Fitting an antibody Fv to an HxlR-type helix-turn-helix protein

A surface that mixes arginine and lysine with exposed hydrophobic side chains poses a double problem: a binder must cover the greasy patches while compensating any charges it strips of water. Here that surface belonged to an HTH hxlR-type domain-containing protein from Actinomycetes.

Target sequence: MSAYAARFLSVPAVLKTHKWSALAIGAMEEGPQRFGALQRRPEGVSPKVLTSTLRRLEEKGFVDRTVYPAVPLHVEYSLTDLGRSVAQPLAHLRLWVENHVDEIAQA

Starting Fv: VH: QITLKESGPTLVKPTQTLTLTCTVSGFSLTEYSVHWIRQPPGKALEWLGVISGTGSTDYNAAFMSRLTITKDNSKNQVVLTMNNMDPVDTATYYCARDVNDLLILDYWGQGTLVTVSS VL: DIQMTQSPSSLSASVGDRVTITCKASQDIRKYLAWYQQKPGKAPKLLIYDASNLLTGVPDRFSGSGYGTDFTFTISSLQPEDIATYFCQQRYSDPDTFGQGTKLEIK

Modelled complex:
């Protein structure tokens, strides 16, 4: 289902460059996520691609990286206010695609 | 207590295959990536490759034709296999844990010197 | 590959001195640079990540700065236990690459 949502996410300029940006934002809607949790999702993103995705989202202001001062370091990724503002439209689009997957697959 | 320890042969003849084992403790191989890095005597460290928590691998292009990294999550072992060793491959070999969140290598093994000579 | 060039290759200083080591990247690596300390016969130890962030437990006499291609590592007041080789690492682009190291000795 996420693959079908990625086809629709090609439209917004902020998200048009990479399907993993939309998938990562969607994953963080439920709260902060560690890198490993994002990587273990069924979509199968590589560490290299996930790294560049999270860095780009942080640099563009969609994602916060919170570093907890500990040994070893504990780091979580979460949505900013801007990231949350786009996450809901993306979630609705994903649900729409999932509900119409047979029609989309035939296109 | 997070530890990594490299083990394997310290002497290898040219053309032979090197197999090194990194045994980890204090963290799960399903949650952290492990890298292999080497340091030739008197030279800079060289990154060899990585195996992720999900088992996906990525290799330095300079070595990828003869390099394989595998793991056994239940045994807490990551294995480096490097074919066709040459004297220029003489180095101290390290395994290191990646804090993927920051892309930094926060814990390293003590290293094992591998000498390649006839 | 991104080349990392350190200066100087070796350095001798007295206890209490301010020590400065530089690292130049052959292309823009943003902030994605780490500094390591390696004592003879020991594994490298991470000191600084993201150019300027001190790892918990590292003495505050250590600091780092820089962005883009030019990075600086400083020991504000050298201590006898700081005898080591120091090196930088970029993790912006694969493959990871390391500076050749700076050997620090006490006069």
């Amino acid at each position: 289902m996420s693959a079908y949502a990625a086809r629709f996410l090609s439209v917004p300029a902020v998200l048009k460059t990479h399907k993993w940006s939309a998938l990562a934002i969607g994953a963080m809607e439920e709260g902060p996520q560690r890198f490993g949790a994002l990587q273990r999702r069924p979509e199968g993103v590589s560490p290299k691609v996930l790294t560049s995705t999270l860095r780009r989202l942080e640099e563009k202001g969609f994602v916060d990286r919170t570093v907890y001062p500990a040994v070893p370091l504990h780091v979580e990724y979460s949505l900013t206010d801007l990231g949350r503002s786009v996450a809901q439209p993306l979630a609705h689009l994903r649900l729409w695609v999932e509900n119409h997957v047979d029609e989309i697959a035939q296109a | 207590q997070i530890t990594l320890k490299e083990s394997g042969p310290t002497l290898v003849k040219p053309t032979q295959t090197l197999t090194l084992t990194c045994t980890v403790s204090g963290f799960s191989l399903t949650e952290y990536s492990v890298h292999w890095i080497r340091q030739p005597p008197g030279k800079a460290l060289e990154w060899l490759g990585v195996i992720s928590g999900t088992g996906s691998t990525d290799y330095n292009a300079a070595f990828m034709s003869r390099l394989t990294i595998t793991k056994d999550n239940s045994k807490n072992q990551v294995v480096l296999t490097m074919n066709n060793m040459d004297p220029v491959d003489t180095a101290t070999y390290y395994c290191a844990r990646d804090v993927n969140d920051l892309l930094i290598l926060d814990y390293w093994g003590q290293g094992t010197l591998v000498t390649v000579s006839s | 590959d991104i080349q990392m060039t350190q200066s100087p290759s070796s350095l001798s200083a007295s206890v209490g001195d301010r020590v400065t080591i530089t690292c130049k990247a052959s292309q823009d690596i943003r902030k994605y640079l780490a500094w390591y300390q390696q004592k003879p016969g020991k594994a490298p130890k991470l000191l600084i990540y993201d150019a300027s962030n001190l790892l918990t437990g590292v003495p505050d006499r250590f600091s780092g700065s820089g962005y883009g291609t030019d990075f600086t590592f400083t020991i504000s007041s050298l201590q006898p236990e700081d005898i080591a080789t120091y090196f930088c690492q970029q993790r912006y682009s694969d493959p990871d690459t390391f500076g050749q190291g700076t050997k620090l000795e006490i006069k």

Every structure and every gain, loss or tie below was computed, not measured. Numbering is sequential along each chain. Binder residues are marked heavy-chain or light-chain, and all others are the target's.

The first mutant changed heavy-chain E to R at position 31 and D to T at position 101. The glutamate had grazed G36 and R40, and the aspartate had rested on F35. This mutant was predicted to bind worse. It yielded no reliable pose, so repulsion from the basic surface was only a possible explanation.

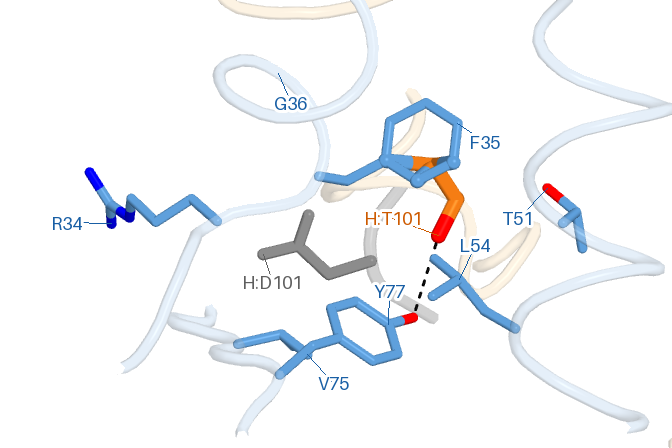
Heavy-chain D to T at position 101 near F35 and Y77, with the old side chain gray, the new one orange and target residues blue. Each close-up shows one of several predicted models, with close polar atoms joined by dashes; the description keeps to bonds found in a majority of the models.

Next came heavy-chain S to N at position 56 and light-chain R to D at position 91. The serine had brushed Q39 and P47, while the arginine had a backbone hydrogen bond to R55. Predicted binding was stronger, making this the current lead. The asparagine lay against V45 and S46 and hydrogen-bonded to the V45 backbone, and the aspartate added a salt bridge to R55. Either could have helped.

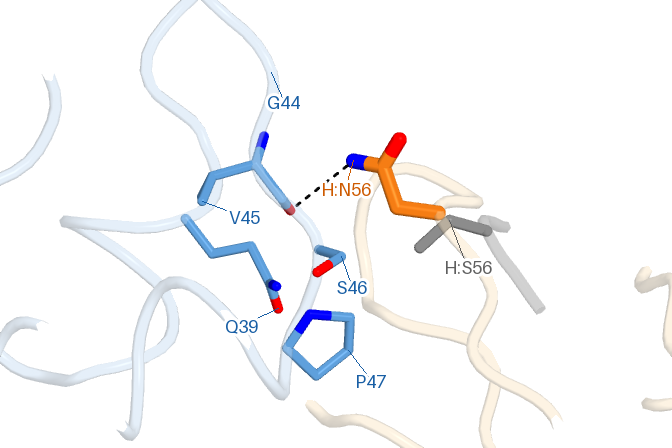
Heavy-chain S to N at position 56, beside V45 and S46.

Heavy-chain S to G at position 52 and L to N at position 102 replaced a serine resting on Q39 and P47 and a leucine skimming R55. Modelled binding improved, and both substitutions were carried forward. The asparagine met T51, heavy-chain G53 gained a backbone hydrogen bond to Q39, and heavy-chain E31 paired with R40. Removing the serine side chain may have let its loop settle closer.

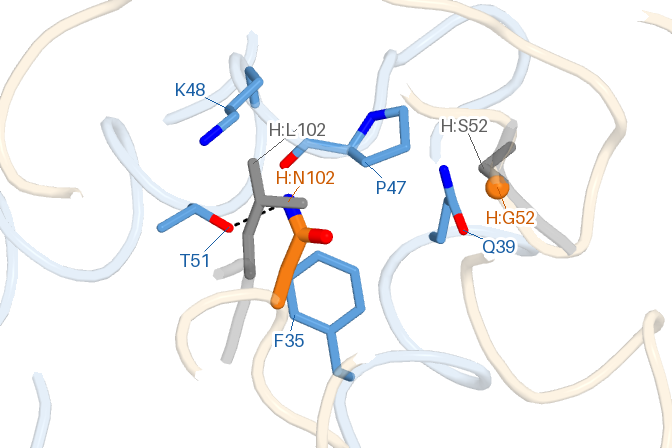
Heavy-chain S to G at position 52 and L to N at position 102, near Q39, P47 and T51.

Heavy-chain N to Q at position 100 accompanied N to L at position 102. The first asparagine had lightly touched R34, F35 and G36, and the second had contacted T51. The predicted hold stayed about as it was, so the current lead stood. The glutamine hydrogen-bonded to R34, perhaps offsetting the lost T51 contact.

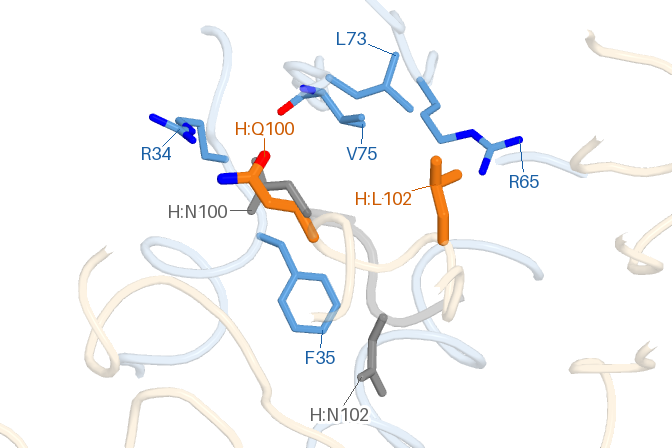
Heavy-chain N to Q at position 100 and N to L at position 102, with R34 and F35, the old binder overlaid on the new pose.

Heavy-chain S to N at position 33 and D to E at position 106 lengthened residues that had scarcely reached P47 and P72, respectively. The pair helped computed binding and joined the current lead. The asparagine packed against P47, while the glutamate lay along P72 and L73 and hydrogen-bonded to the L73 backbone. Added reach plausibly outweighed a lost salt bridge between light-chain D94 and K48.

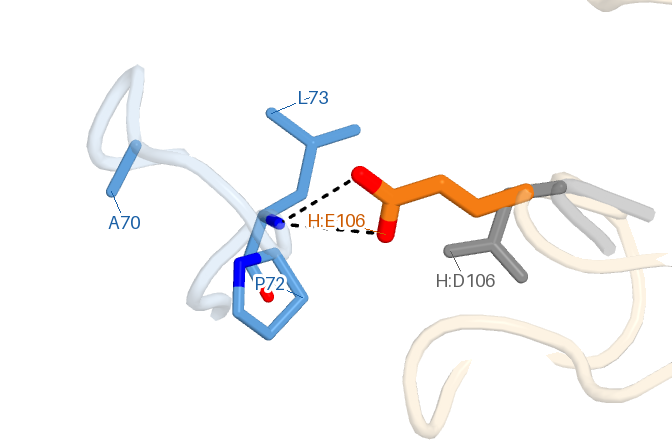
Heavy-chain D to E at position 106, beside P72 and L73.

Heavy-chain G to M at position 52 came with light-chain Y to A at position 32. The glycine had grazed Q39 and P47, and the tyrosine had leaned on R55. Against the current lead, this was predicted to be a far weaker binder. The methionine contacted F35, Q39 and P47, but heavy-chain N33 and V50 lost P47, and the alanine hardly reached R55. Crowding, loss of the aromatic ring, or both could explain it.

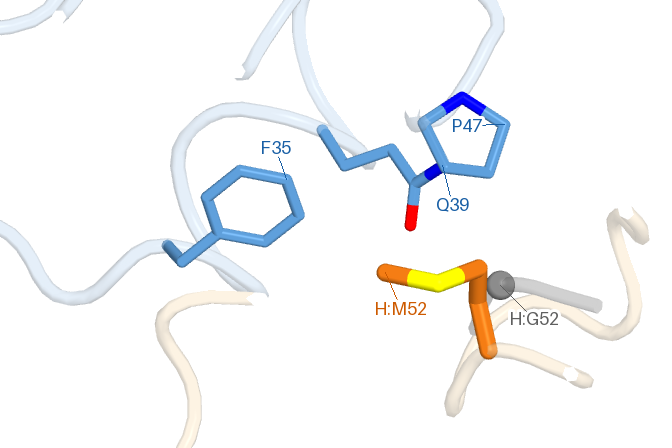
Heavy-chain G to M at position 52, among F35, Q39 and P47.

Heavy-chain N to Q at position 100 was then paired with E to D at position 106. In the current lead, the asparagine touched F35 and hydrogen-bonded to the G36 backbone, while the glutamate held P72 and L73. The mutant was predicted to bind about as well. The aspartate largely let go, but glutamine hydrogen bonds involving F35 and Y77 may have compensated.

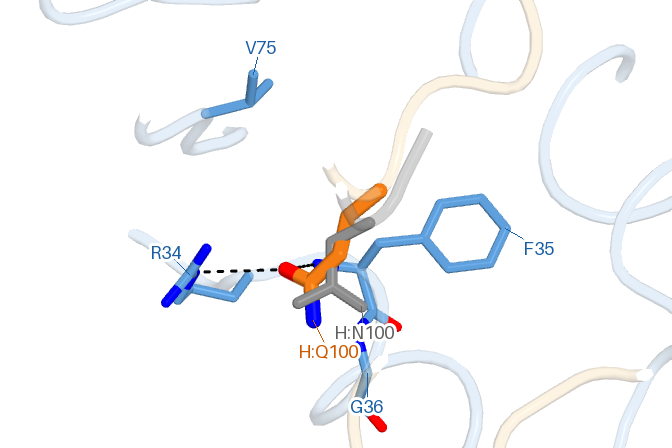
Heavy-chain N to Q at position 100, near R34, F35 and V75.

Heavy-chain T to S at position 54 and N to D at position 100 altered the threonine lying on Q39 and R40 and the asparagine at F35 and G36. Computed binding was essentially the same. The serine kept only Q39, and the aspartate formed a salt bridge with R34. Heavy-chain N102 lost its hydrogen bonds, possibly cancelling that gain.

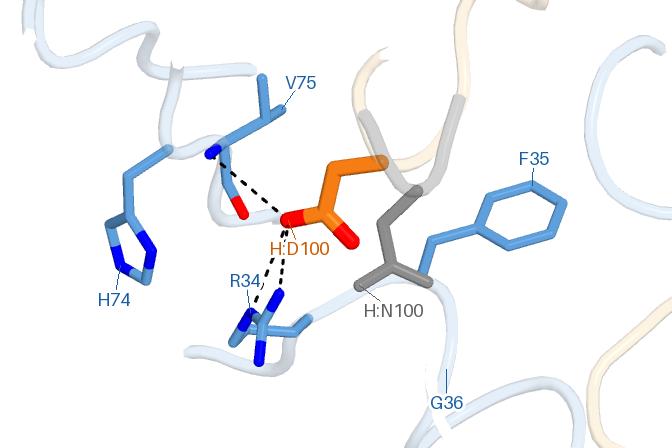
Heavy-chain N to D at position 100, near R34 and V75.

Heavy-chain N to G at position 56 and L to G at position 103 removed side chains that had rested on V45 and S46, and on R55, respectively. Predicted binding remained comparable. Neither glycine made much contact, suggesting that this packing was dispensable.

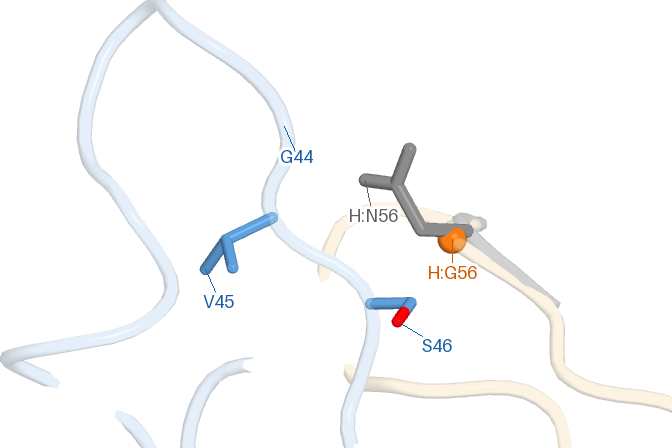
Heavy-chain N to G at position 56, beside G44, V45 and S46.

Heavy-chain T to L at position 54 was combined with light-chain D to R at position 96. The threonine had contacted Q39 and R40, and the aspartate had formed a salt bridge with K48. The predicted hold became far looser. No trustworthy pose emerged, although placing a positive charge where K48 had found an acid was a plausible cause.

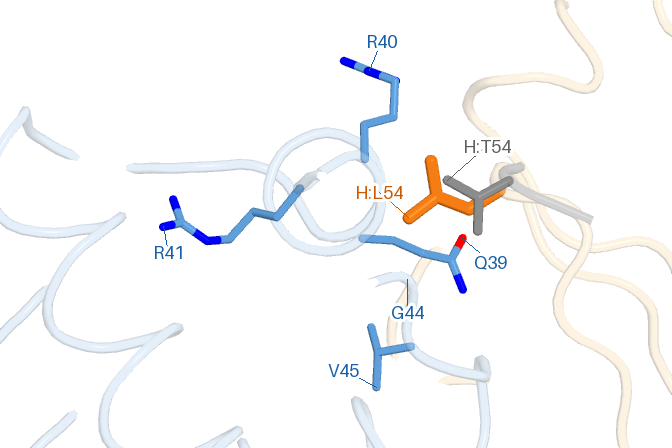
Heavy-chain T to L at position 54 near Q39 and R40, with the mutant overlaid on the earlier design's pose.

Heavy-chain N to S at position 56 and N to A at position 102 followed. The first asparagine had covered V45 and S46, and the second had hydrogen-bonded to T51 and the P47 backbone. The substitutions neither helped nor hurt modelled binding appreciably. The serine retained S46 and the alanine only brushed T51, so those hydrogen bonds may have done little more than repay the cost of shedding water.

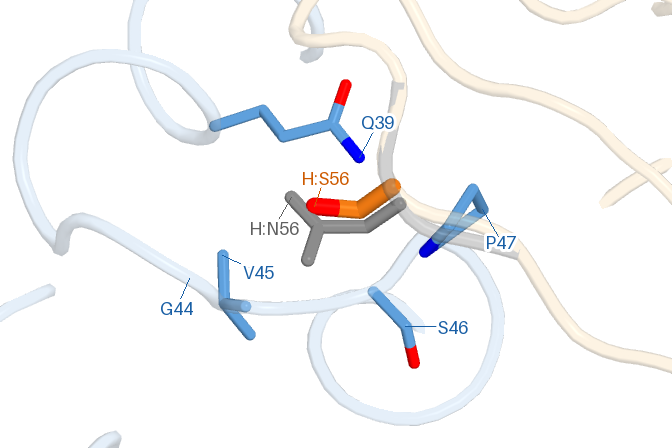
Heavy-chain N to S at position 56, near V45 and S46.

Light-chain K to L at position 31 and D to L at position 91 removed a positive charge near R65 and the acid paired with R55. The prediction was for a roughly equal binder. The first leucine made no steady contact, and the second kept the backbone hydrogen bond to R55. Relief of repulsion may have balanced the lost salt bridge.

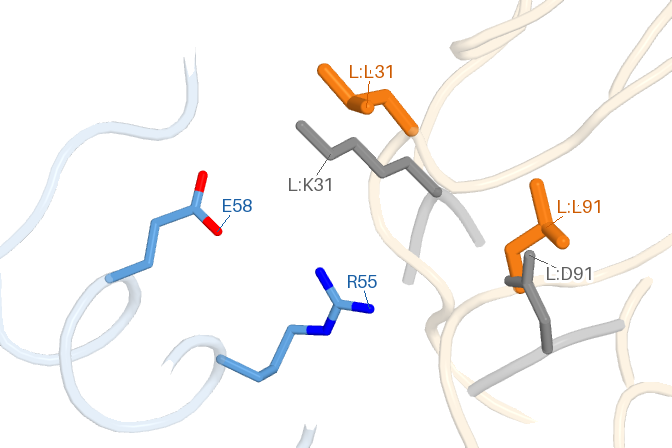
Light-chain K to L at position 31 and D to L at position 91, with R55 and E58.

Heavy-chain N to Y at position 33 accompanied light-chain D to E at position 94. The asparagine had rested on P47, and the aspartate had grazed K48. This mutant was predicted to bind far worse. The tyrosine reached F35, Q39 and P47, and the glutamate met K48, but heavy-chain G53 lost its hydrogen bond to Q39 and heavy-chain W47 left K48. The bulky ring may have made its contacts by displacing its neighbours.

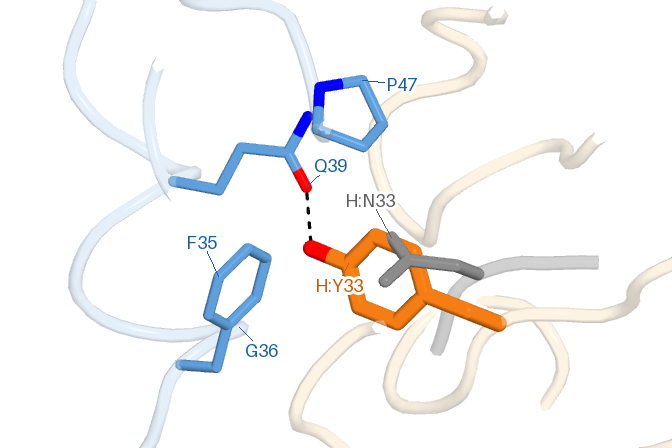
Heavy-chain N to Y at position 33, among F35, Q39 and P47.

Heavy-chain G to R at position 53 came with light-chain D to I at position 91. The glycine had a backbone hydrogen bond to Q39, and the aspartate had paired with R55. Computed binding was weaker. The arginine lay against G36 and Q39, close to the like charge of R40, and the isoleucine lost the salt bridge. Leucine had lost that bridge too without a net penalty, casting suspicion on the arginine without isolating it.

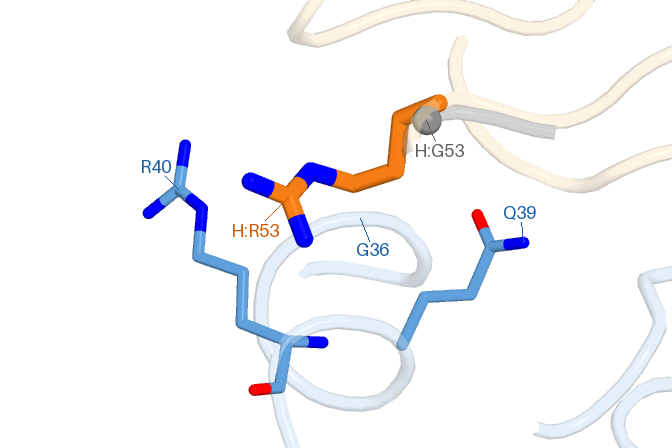
Heavy-chain G to R at position 53, near G36, Q39 and R40.

Heavy-chain N to G at position 56 and N to Q at position 100 replaced the asparagines lying against V45 and S46, and against F35, respectively. Modelled binding remained comparable. The glycine made little contact, while the glutamine hydrogen-bonded to the F35 and G36 backbones, apparently doing much the same job as the shorter amide.

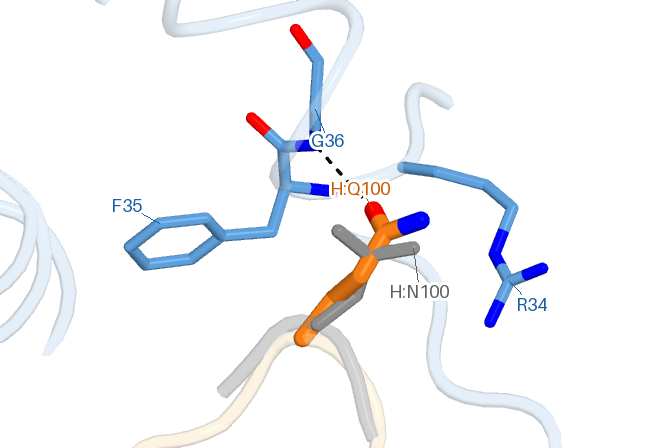
Heavy-chain N to Q at position 100, beside R34, F35 and G36.

Heavy-chain G to K at position 53 and Y to H at position 107 changed the glycine hydrogen-bonded to Q39 and a tyrosine resting on P72. The predicted hold loosened. The lysine pressed against G36, Q39 and R40, and the histidine made no lasting contact. Repulsion from R40 again seemed plausible, though uncovering P72 could also have contributed.

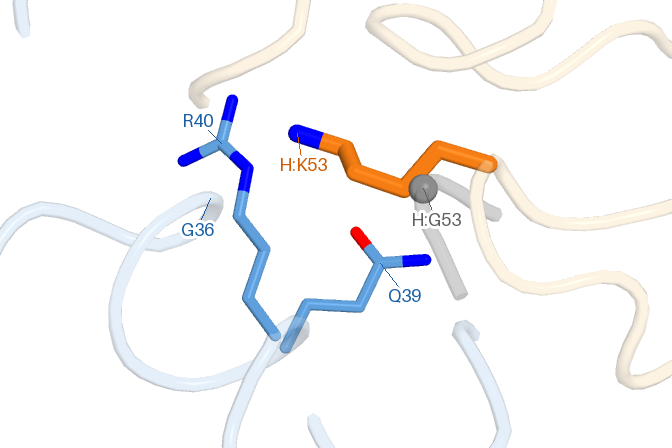
Heavy-chain G to K at position 53, near G36, Q39 and R40.

Heavy-chain V to M at position 50 and N to Y at position 100 enlarged the valine on P47 and the asparagine at F35 and G36. The pair hurt computed binding. The methionine touched P47 and K48 and the tyrosine lay on V75, while heavy-chain N102 lost its contacts with P47 and its hydrogen bond to T51. Either larger side chain may have disturbed the fit.

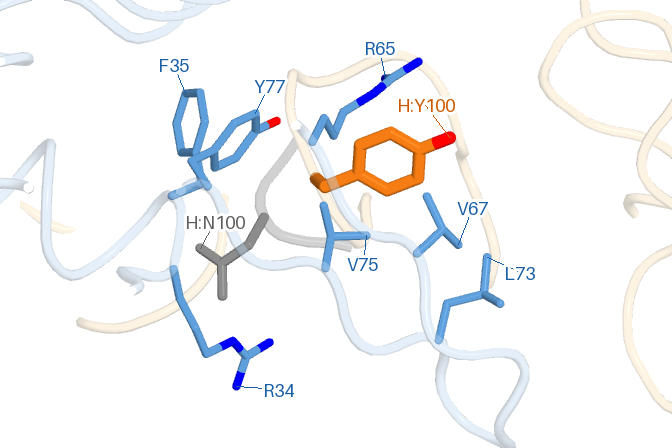
Heavy-chain N to Y at position 100, near F35, V75 and Y77.

The best design overall was the fifth mutant, carrying heavy-chain N33, G52, N56, N102 and E106 and light-chain D91. It was predicted to bind far better than the starting Fv, with moderate confidence in the modelled interface.

Final Fv: VH: QITLKESGPTLVKPTQTLTLTCTVSGFSLTEYNVHWIRQPPGKALEWLGVIGGTGNTDYNAAFMSRLTITKDNSKNQVVLTMNNMDPVDTATYYCARDVNDNLILEYWGQGTLVTVSS VL: DIQMTQSPSSLSASVGDRVTITCKASQDIRKYLAWYQQKPGKAPKLLIYDASNLLTGVPDRFSGSGYGTDFTFTISSLQPEDIATYFCQQDYSDPDTFGQGTKLEIK

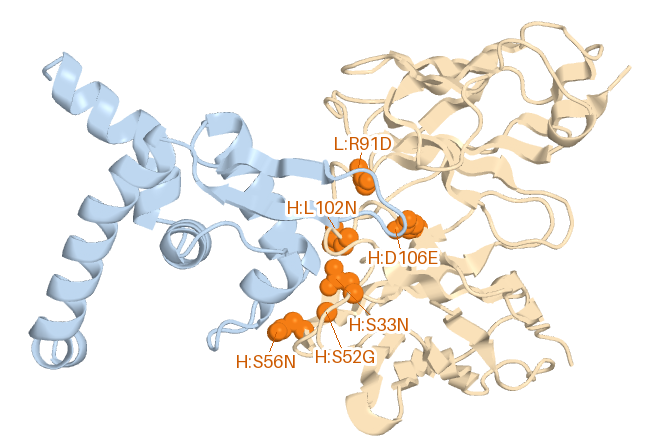
The whole final complex, with the target pale blue, the binder pale orange and side chains that differ from the start as orange spheres.

The predictions favored acids facing the target's bases: light-chain D96 at K48, light-chain D91 at R55, and light-chain D50 with heavy-chain D101 at R65. They favored compact residues around Q39 and P47, namely heavy-chain N33, V50, G52, G53 and T54. The best design also covered P72 with the long heavy-chain E106 and aromatic heavy-chain Y107, and R55 with light-chain Y32. Heavy-chain position 100 accepted an amide or aspartate, and heavy-chain positions 56 and 102 were permissive. Since substitutions came in pairs, these preferences remained inferences. The modelled losses argued against bulk at heavy-chain positions 33 and 52, and against positive charge at heavy-chain positions 31 and 53 or light-chain position 96.